# Side-chain replacements in a nanobody directed at a DUF447 family protein

This site on a DUF447 family protein from a Candidatus Bathyarchaeota archaeon poses a mixed chemical problem. A binder must cover aromatic and aliphatic side chains on several helices while accommodating the charges and backbone polar groups around them. All structures and binding outcomes described here are computed rather than measured.

Target sequence: MLEIDGRVTSLLDEVKARTGKKLVLIPRGDIPVRAAVVEGAGEKRIAIQYSPERCEAGDLAHELLRAIRLNDKEWRKMAPAGLEGRRASGWIEALVHTPWILLELRRRGLSSSGILMDNFEAALQYLETEDPPYCHVEDPKLRLVFSAVNYALYLLTKDSVDYGERGVAFGLLYRMKDPTALKLGEEAAKIVKDNGCLTLKEAERAMKEIFKLFDF

Starting nanobody (VHH) sequence: QVQLVESGGGLVQAGGSLRLSCAVSGRTLSLLNVGWFRQAPGKEREFVAGIAWSKSTGYVADSAKGRFTISRDNAKNSVYLQMDSLKPEDTALYYCAASILFFGVSIDSESWYLYWGQGTQVTVSS

Numbering runs sequentially along each chain, not by an antibody scheme. Every replacement is in the binder, and each variant is compared with the parent sequence, the best design up to that point.

## I100P and F102V

In CDR3, I100 lies against target Y126, while F102 sits among target W91, A94, F146, V149, N150 and L153. With both replaced, the predicted hold on the target is far looser.

The pose shifts. P100 keeps Y126 and adds a backbone hydrogen bond to it, but V102 reaches only target A122. Removing a large ring from a hydrophobic pocket is a likely cost, although the replacements are not tested separately.

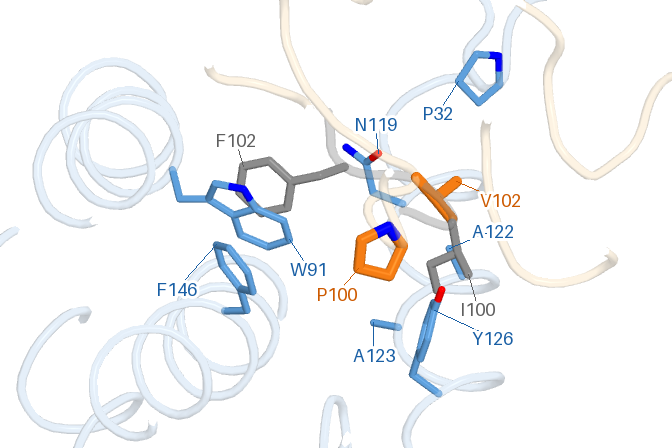
F102V and I100P near target W91, A122, Y126 and F146, with old side chains gray, new ones orange and target residues blue. Dashes in these pictures mark polar contacts in a single prediction; the discussion ignores those that don't recur across predictions.

## L114I

CDR3 residue L114 contacts target W91, V137 and F146, and its backbone hydrogen-bonds to target R87. On replacement with isoleucine, predicted binding suffers.

I114 retains W91 and V137 but loses F146 and the hydrogen bond. Branching closer to the backbone probably fits this space less well, despite the equal size.

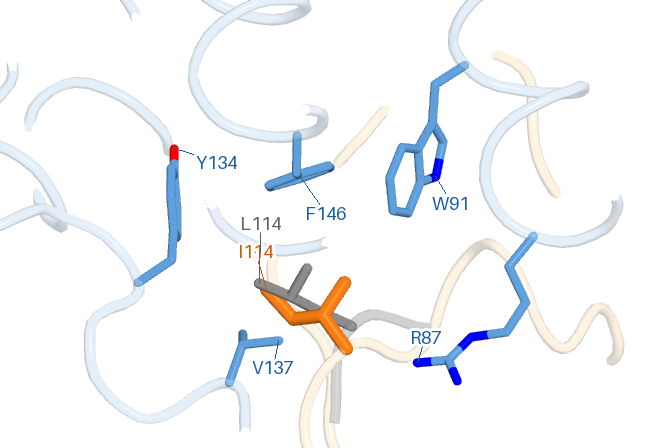
L114I with target R87, W91, V137 and F146.

## I107A

I107, also in CDR3, rests against target I31, V33 and A36. Alanine at this position disfavors binding in the model.

A107 only grazes target Q49, and binder residues 106 and 108 also lose contacts. A methyl group appears too small to cover this nonpolar patch.

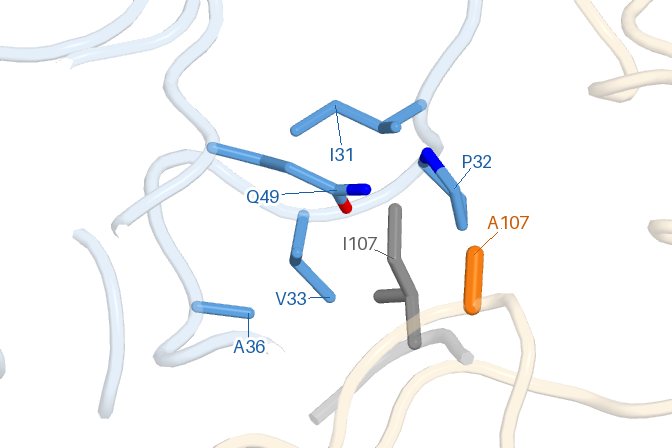
I107A with target I31, V33, A36 and Q49.

## D108F

D108 in CDR3 touches target V38 and E39 and hydrogen-bonds to the backbone of E39 and G40, despite sharing the negative charge of E39. What D108F produces is weaker predicted binding.

The pose shifts, and F108 lies against target I31 and Q49. The hydrogen bonds, which a phenyl ring cannot replace, seem to matter more than relief of the charge repulsion.

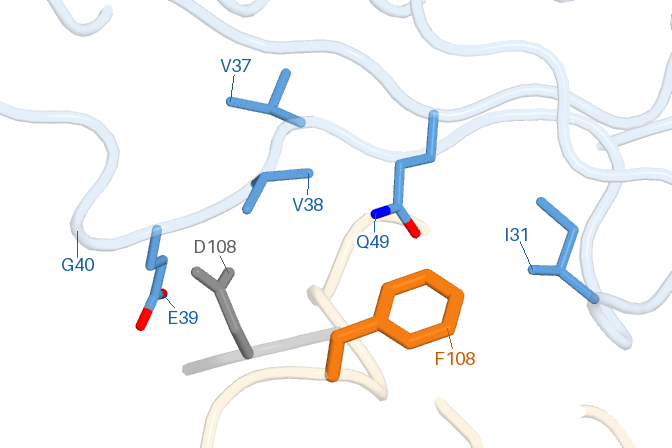
D108F with target I31, E39, G40 and Q49.

## F102T and V105Y

F102 occupies its helical pocket, and nearby V105 covers target G90 and W91. With threonine and tyrosine in their places, the computed hold is looser.

T102 keeps only F146 from the pocket and gains a backbone hydrogen bond to target N119. Y105 makes marginal contact with target V33, A36 and R66. Either loss of packing could explain the result.

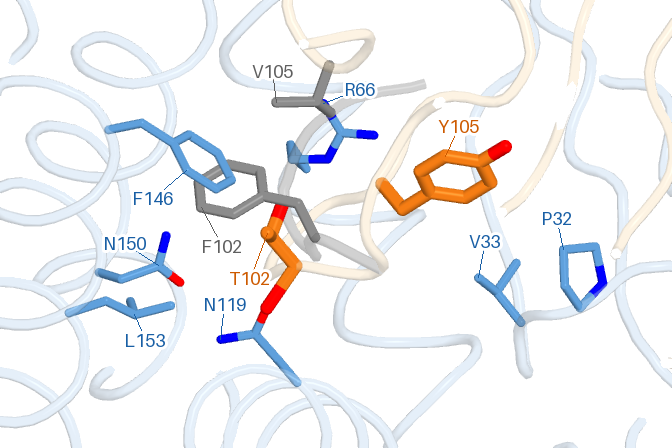
F102T and V105Y with target V33, R66, N119 and F146.

## L32P

In CDR1, L32 makes only slight contact with target Y126. With proline here, predicted binding improves, and L32P enters the parent sequence.

The new proline merely brushes the target's own P32. Binder L29 now meets target Y126 and E130, while binder R27 loses both, including a salt bridge to E130. Proline may favor a different CDR1 conformation, since its direct contacts explain little.

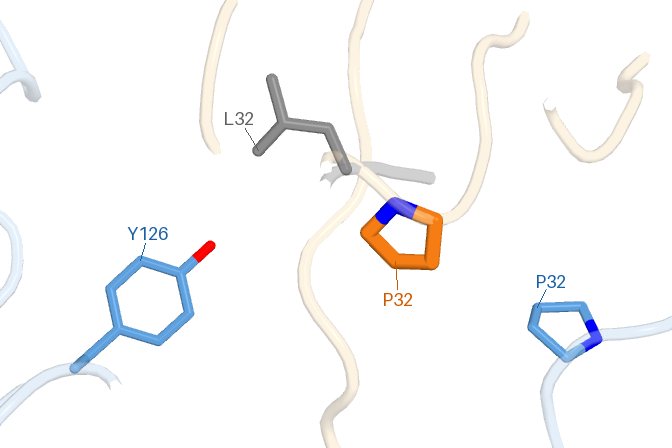
L32P with target P32 and Y126.

## D108Q and Y115Q

D108 binds the backbone of target E39 and G40, and Y115, at the end of CDR3, lies against target H136 and V137. Glutamine at both positions is predicted to disfavor binding.

Q108 loses the hydrogen bonds and scarcely reaches target Q49, while Q115 moves to target E138. Polarity alone does not appear to substitute for aspartate, though the lost tyrosine ring may also contribute.

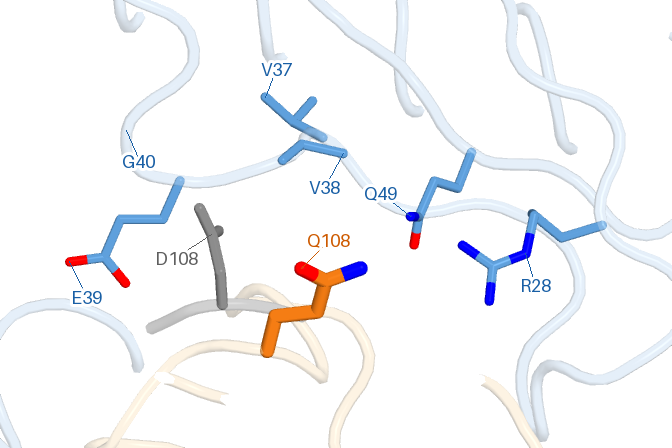
D108Q with target E39, G40 and Q49.

## S106V and S111R

Both CDR3 serines hydrogen-bond to target backbone, S106 at V37 and S111 at R87 and G90. S106 also touches target E39, and the backbone of S111 bonds to target W91. The pair of replacements produces much weaker predicted binding.

No reliable pose emerges, so new contacts cannot be assigned. Larger side chains may not fit so close to the target backbone, but either replacement could be responsible.

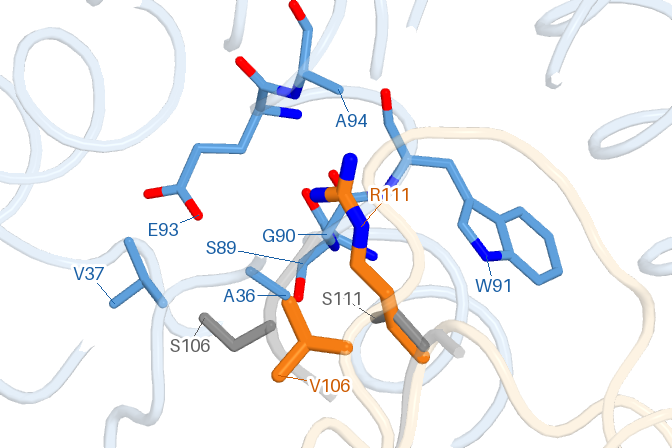
S111R and S106V laid onto the parent's pose, with target V37, G90 and W91.

## S106G and W112F

S106 bonds to the backbone of target V37, and W112 in CDR3 contacts target P32. With glycine and phenylalanine, the modelled hold is tighter, and both replacements are carried forward.

G106 gives up the hydrogen bond and only skims the target, while F112 covers both P32 and V33. Binder G58 gains a backbone hydrogen bond to target R28. A more flexible loop or a better-fitting ring could account for the gain.

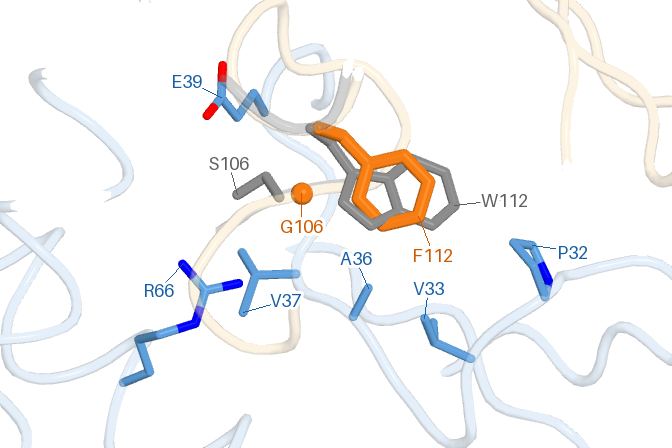
S106G and W112F with target P32, V33, V37 and E39.

## D108F and Y115S

D108 still bonds to target E39 and G40, and Y115 still covers target H136 and V137. When they become phenylalanine and serine, predicted binding suffers severely.

F108 touches target V38 and Q49 without the hydrogen bonds, and S115 has only glancing contacts. D108F alone was unfavorable in an earlier parent, so the larger loss suggests an added cost from removing the tyrosine.

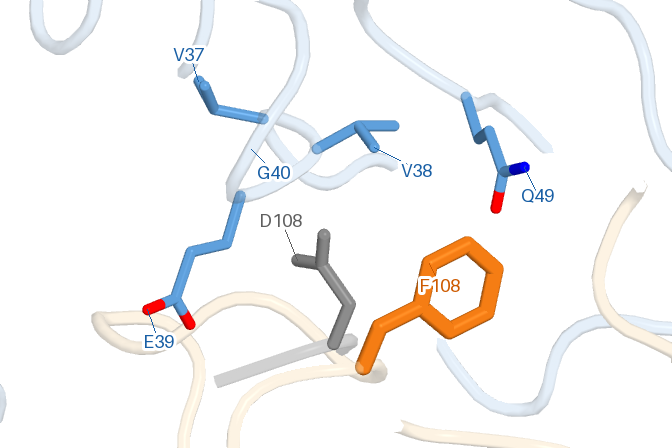
D108F with target V38, E39, G40 and Q49.

## L29W and P32K

In CDR1, L29 now contacts target Q125, and binder P32 meets target P32. Together these replacements have an essentially neutral influence on predicted binding, and the parent sequence stands.

W29 adds target T129, and K32 keeps the contact with target P32. Binder R27 gains a hydrogen bond to target H136, while binder K55 loses one to target G29. The gains and losses may offset each other.

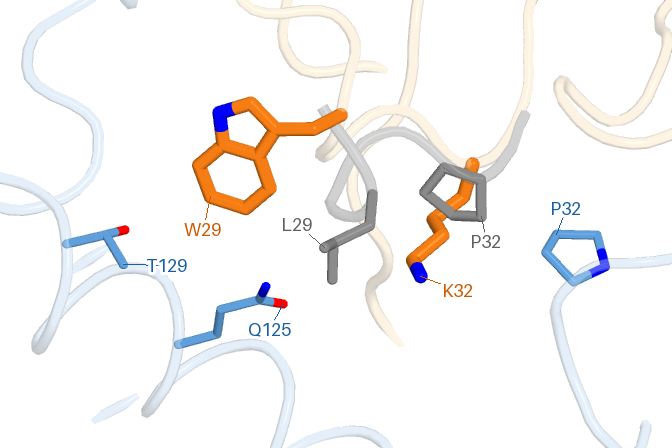
L29W and P32K with target P32, Q125 and T129.

## S30H and I107L

S30 in CDR1 touches target Y126 and bonds to it through the backbone, while I107 rests on target I31. What the two replacements produce is nearly unaltered predicted binding, and neither is retained.

H30 preserves the bond and adds target Q125 and T129, and L107 spans target I31, P32 and V33. The extra contacts bring no evident benefit, but leucine, unlike alanine, seems large enough for this patch.

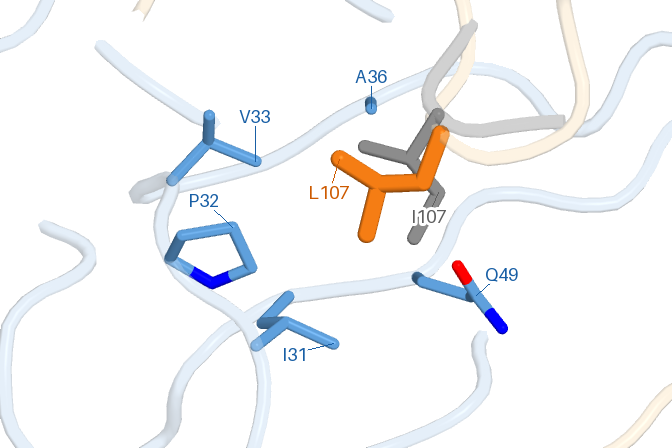
I107L with target I31, P32 and V33.

## Y59I and I100T

Y59 in CDR2 lies against target R28, and I100 contacts target Y126, Y134 and F146. With both replaced, the predicted hold is looser.

I59 keeps R28, while T100 keeps Y126 and F146 but loses Y134. Binder G58 loses its hydrogen bond, and binder D62 its salt bridge to target R45. A hydroxyl among aromatic rings may be unfavorable, but the effect of Y59I cannot be separated from it.

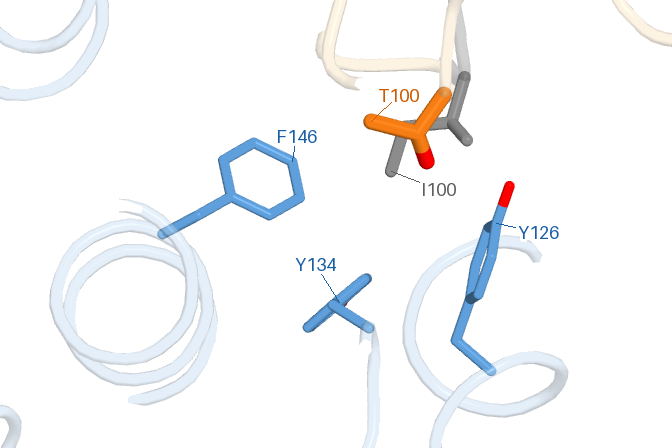
I100T with target Y126, Y134 and F146.

## L114K

L114 remains against target W91, V137 and F146. With lysine in its place, predicted binding suffers greatly.

The model finds no dependable pose. Placing a charge among these nonpolar residues is probably costly, and together with L114I the result suggests that both shape and hydrophobicity matter here.

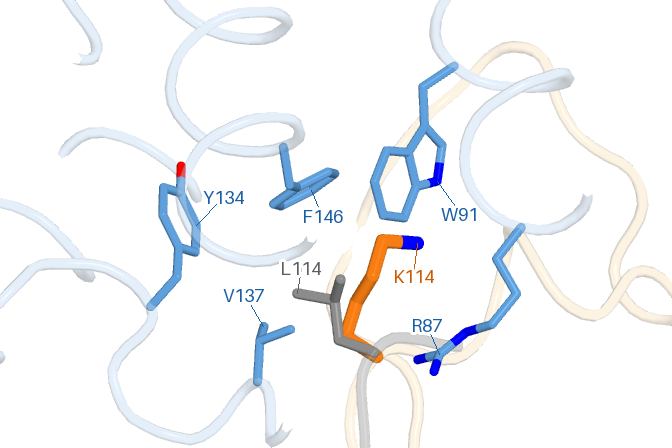
L114K with target R87, W91, V137 and F146.

## I100P and G104L

I100 contacts target Y126, Y134 and F146, while G104 in CDR3 offers a backbone hydrogen bond to target R66. The two replacements favor binding in the model and join the parent sequence.

P100 keeps Y126 and F146. L104 gives up the hydrogen bond but reaches target A94, L116 and L153, plausibly filling hydrophobic space that glycine cannot. Neither replacement is isolated, but proline is evidently tolerated here, which points to F102V as the likelier cause of the earlier loss.

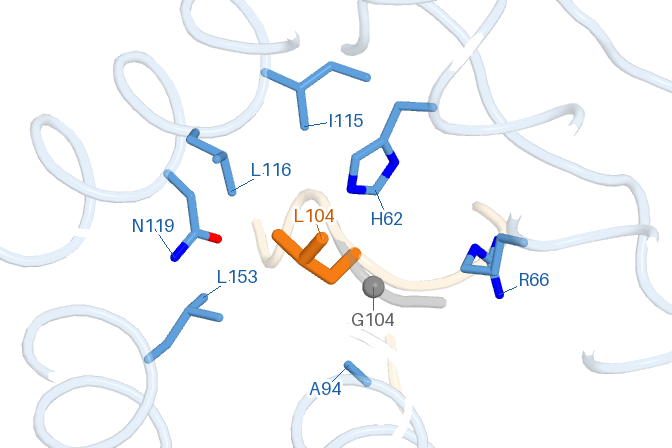
G104L with target R66, A94, L116 and L153.

## L31V

L31 in CDR1 lies at the fringe of target Y126. Valine here leaves computed binding essentially unaltered and is not retained.

V31 is equally peripheral, so the shorter side chain probably has little to lose.

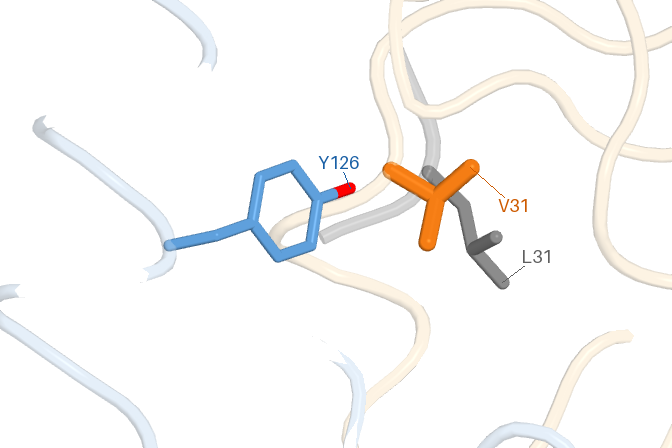
L31V with target Y126.

## The best design and what the predictions favor

The best design carries L32P, I100P, G104L, S106G and W112F. Its predicted binding is far better than that of the starting nanobody, and its interface is modelled with confidence.

Final sequence: QVQLVESGGGLVQAGGSLRLSCAVSGRTLSLPNVGWFRQAPGKEREFVAGIAWSKSTGYVADSAKGRFTISRDNAKNSVYLQMDSLKPEDTALYYCAASPLFFLVGIDSESFYLYWGQGTQVTVSS

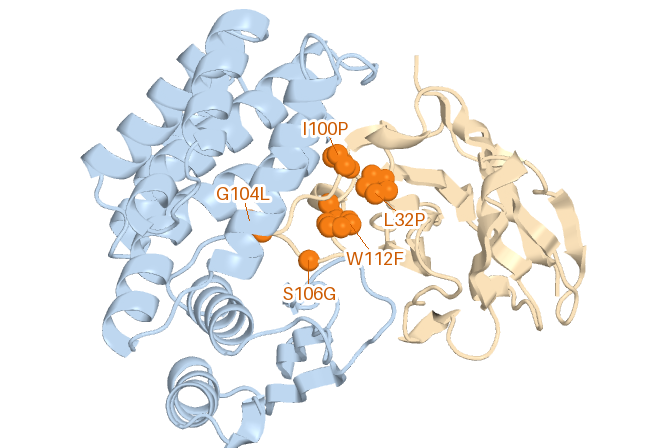
The whole final complex, with the target pale blue, the binder pale orange and side chains that differ from the start as orange spheres.

The predictions favor an interface carried by hydrophobic CDR3 side chains. On the target's helices, they favor a large aromatic residue at binder position 102, beside W91 and F146, and leucine at 114. Leucine at 104 and proline at 100, tested as a pair, extend this nonpolar surface from target L116 to Y126. The target loop from I31 to V33 suits isoleucine or leucine at binder 107 and phenylalanine at 112.

Around this core, the predictions favor aspartate at binder 108 for the backbone of target E39 and G40. Paired variants more tentatively support small residues at 106 and 111 and tyrosine at 115. CDR1 tolerates more variety, although proline is preferred to leucine at 32.

The changes to avoid, according to these predictions, are shrinking binder residues 102 or 107, placing a charge or a β-branched side chain at 114, and giving up the hydrogen bonds at 108 to remove its charge.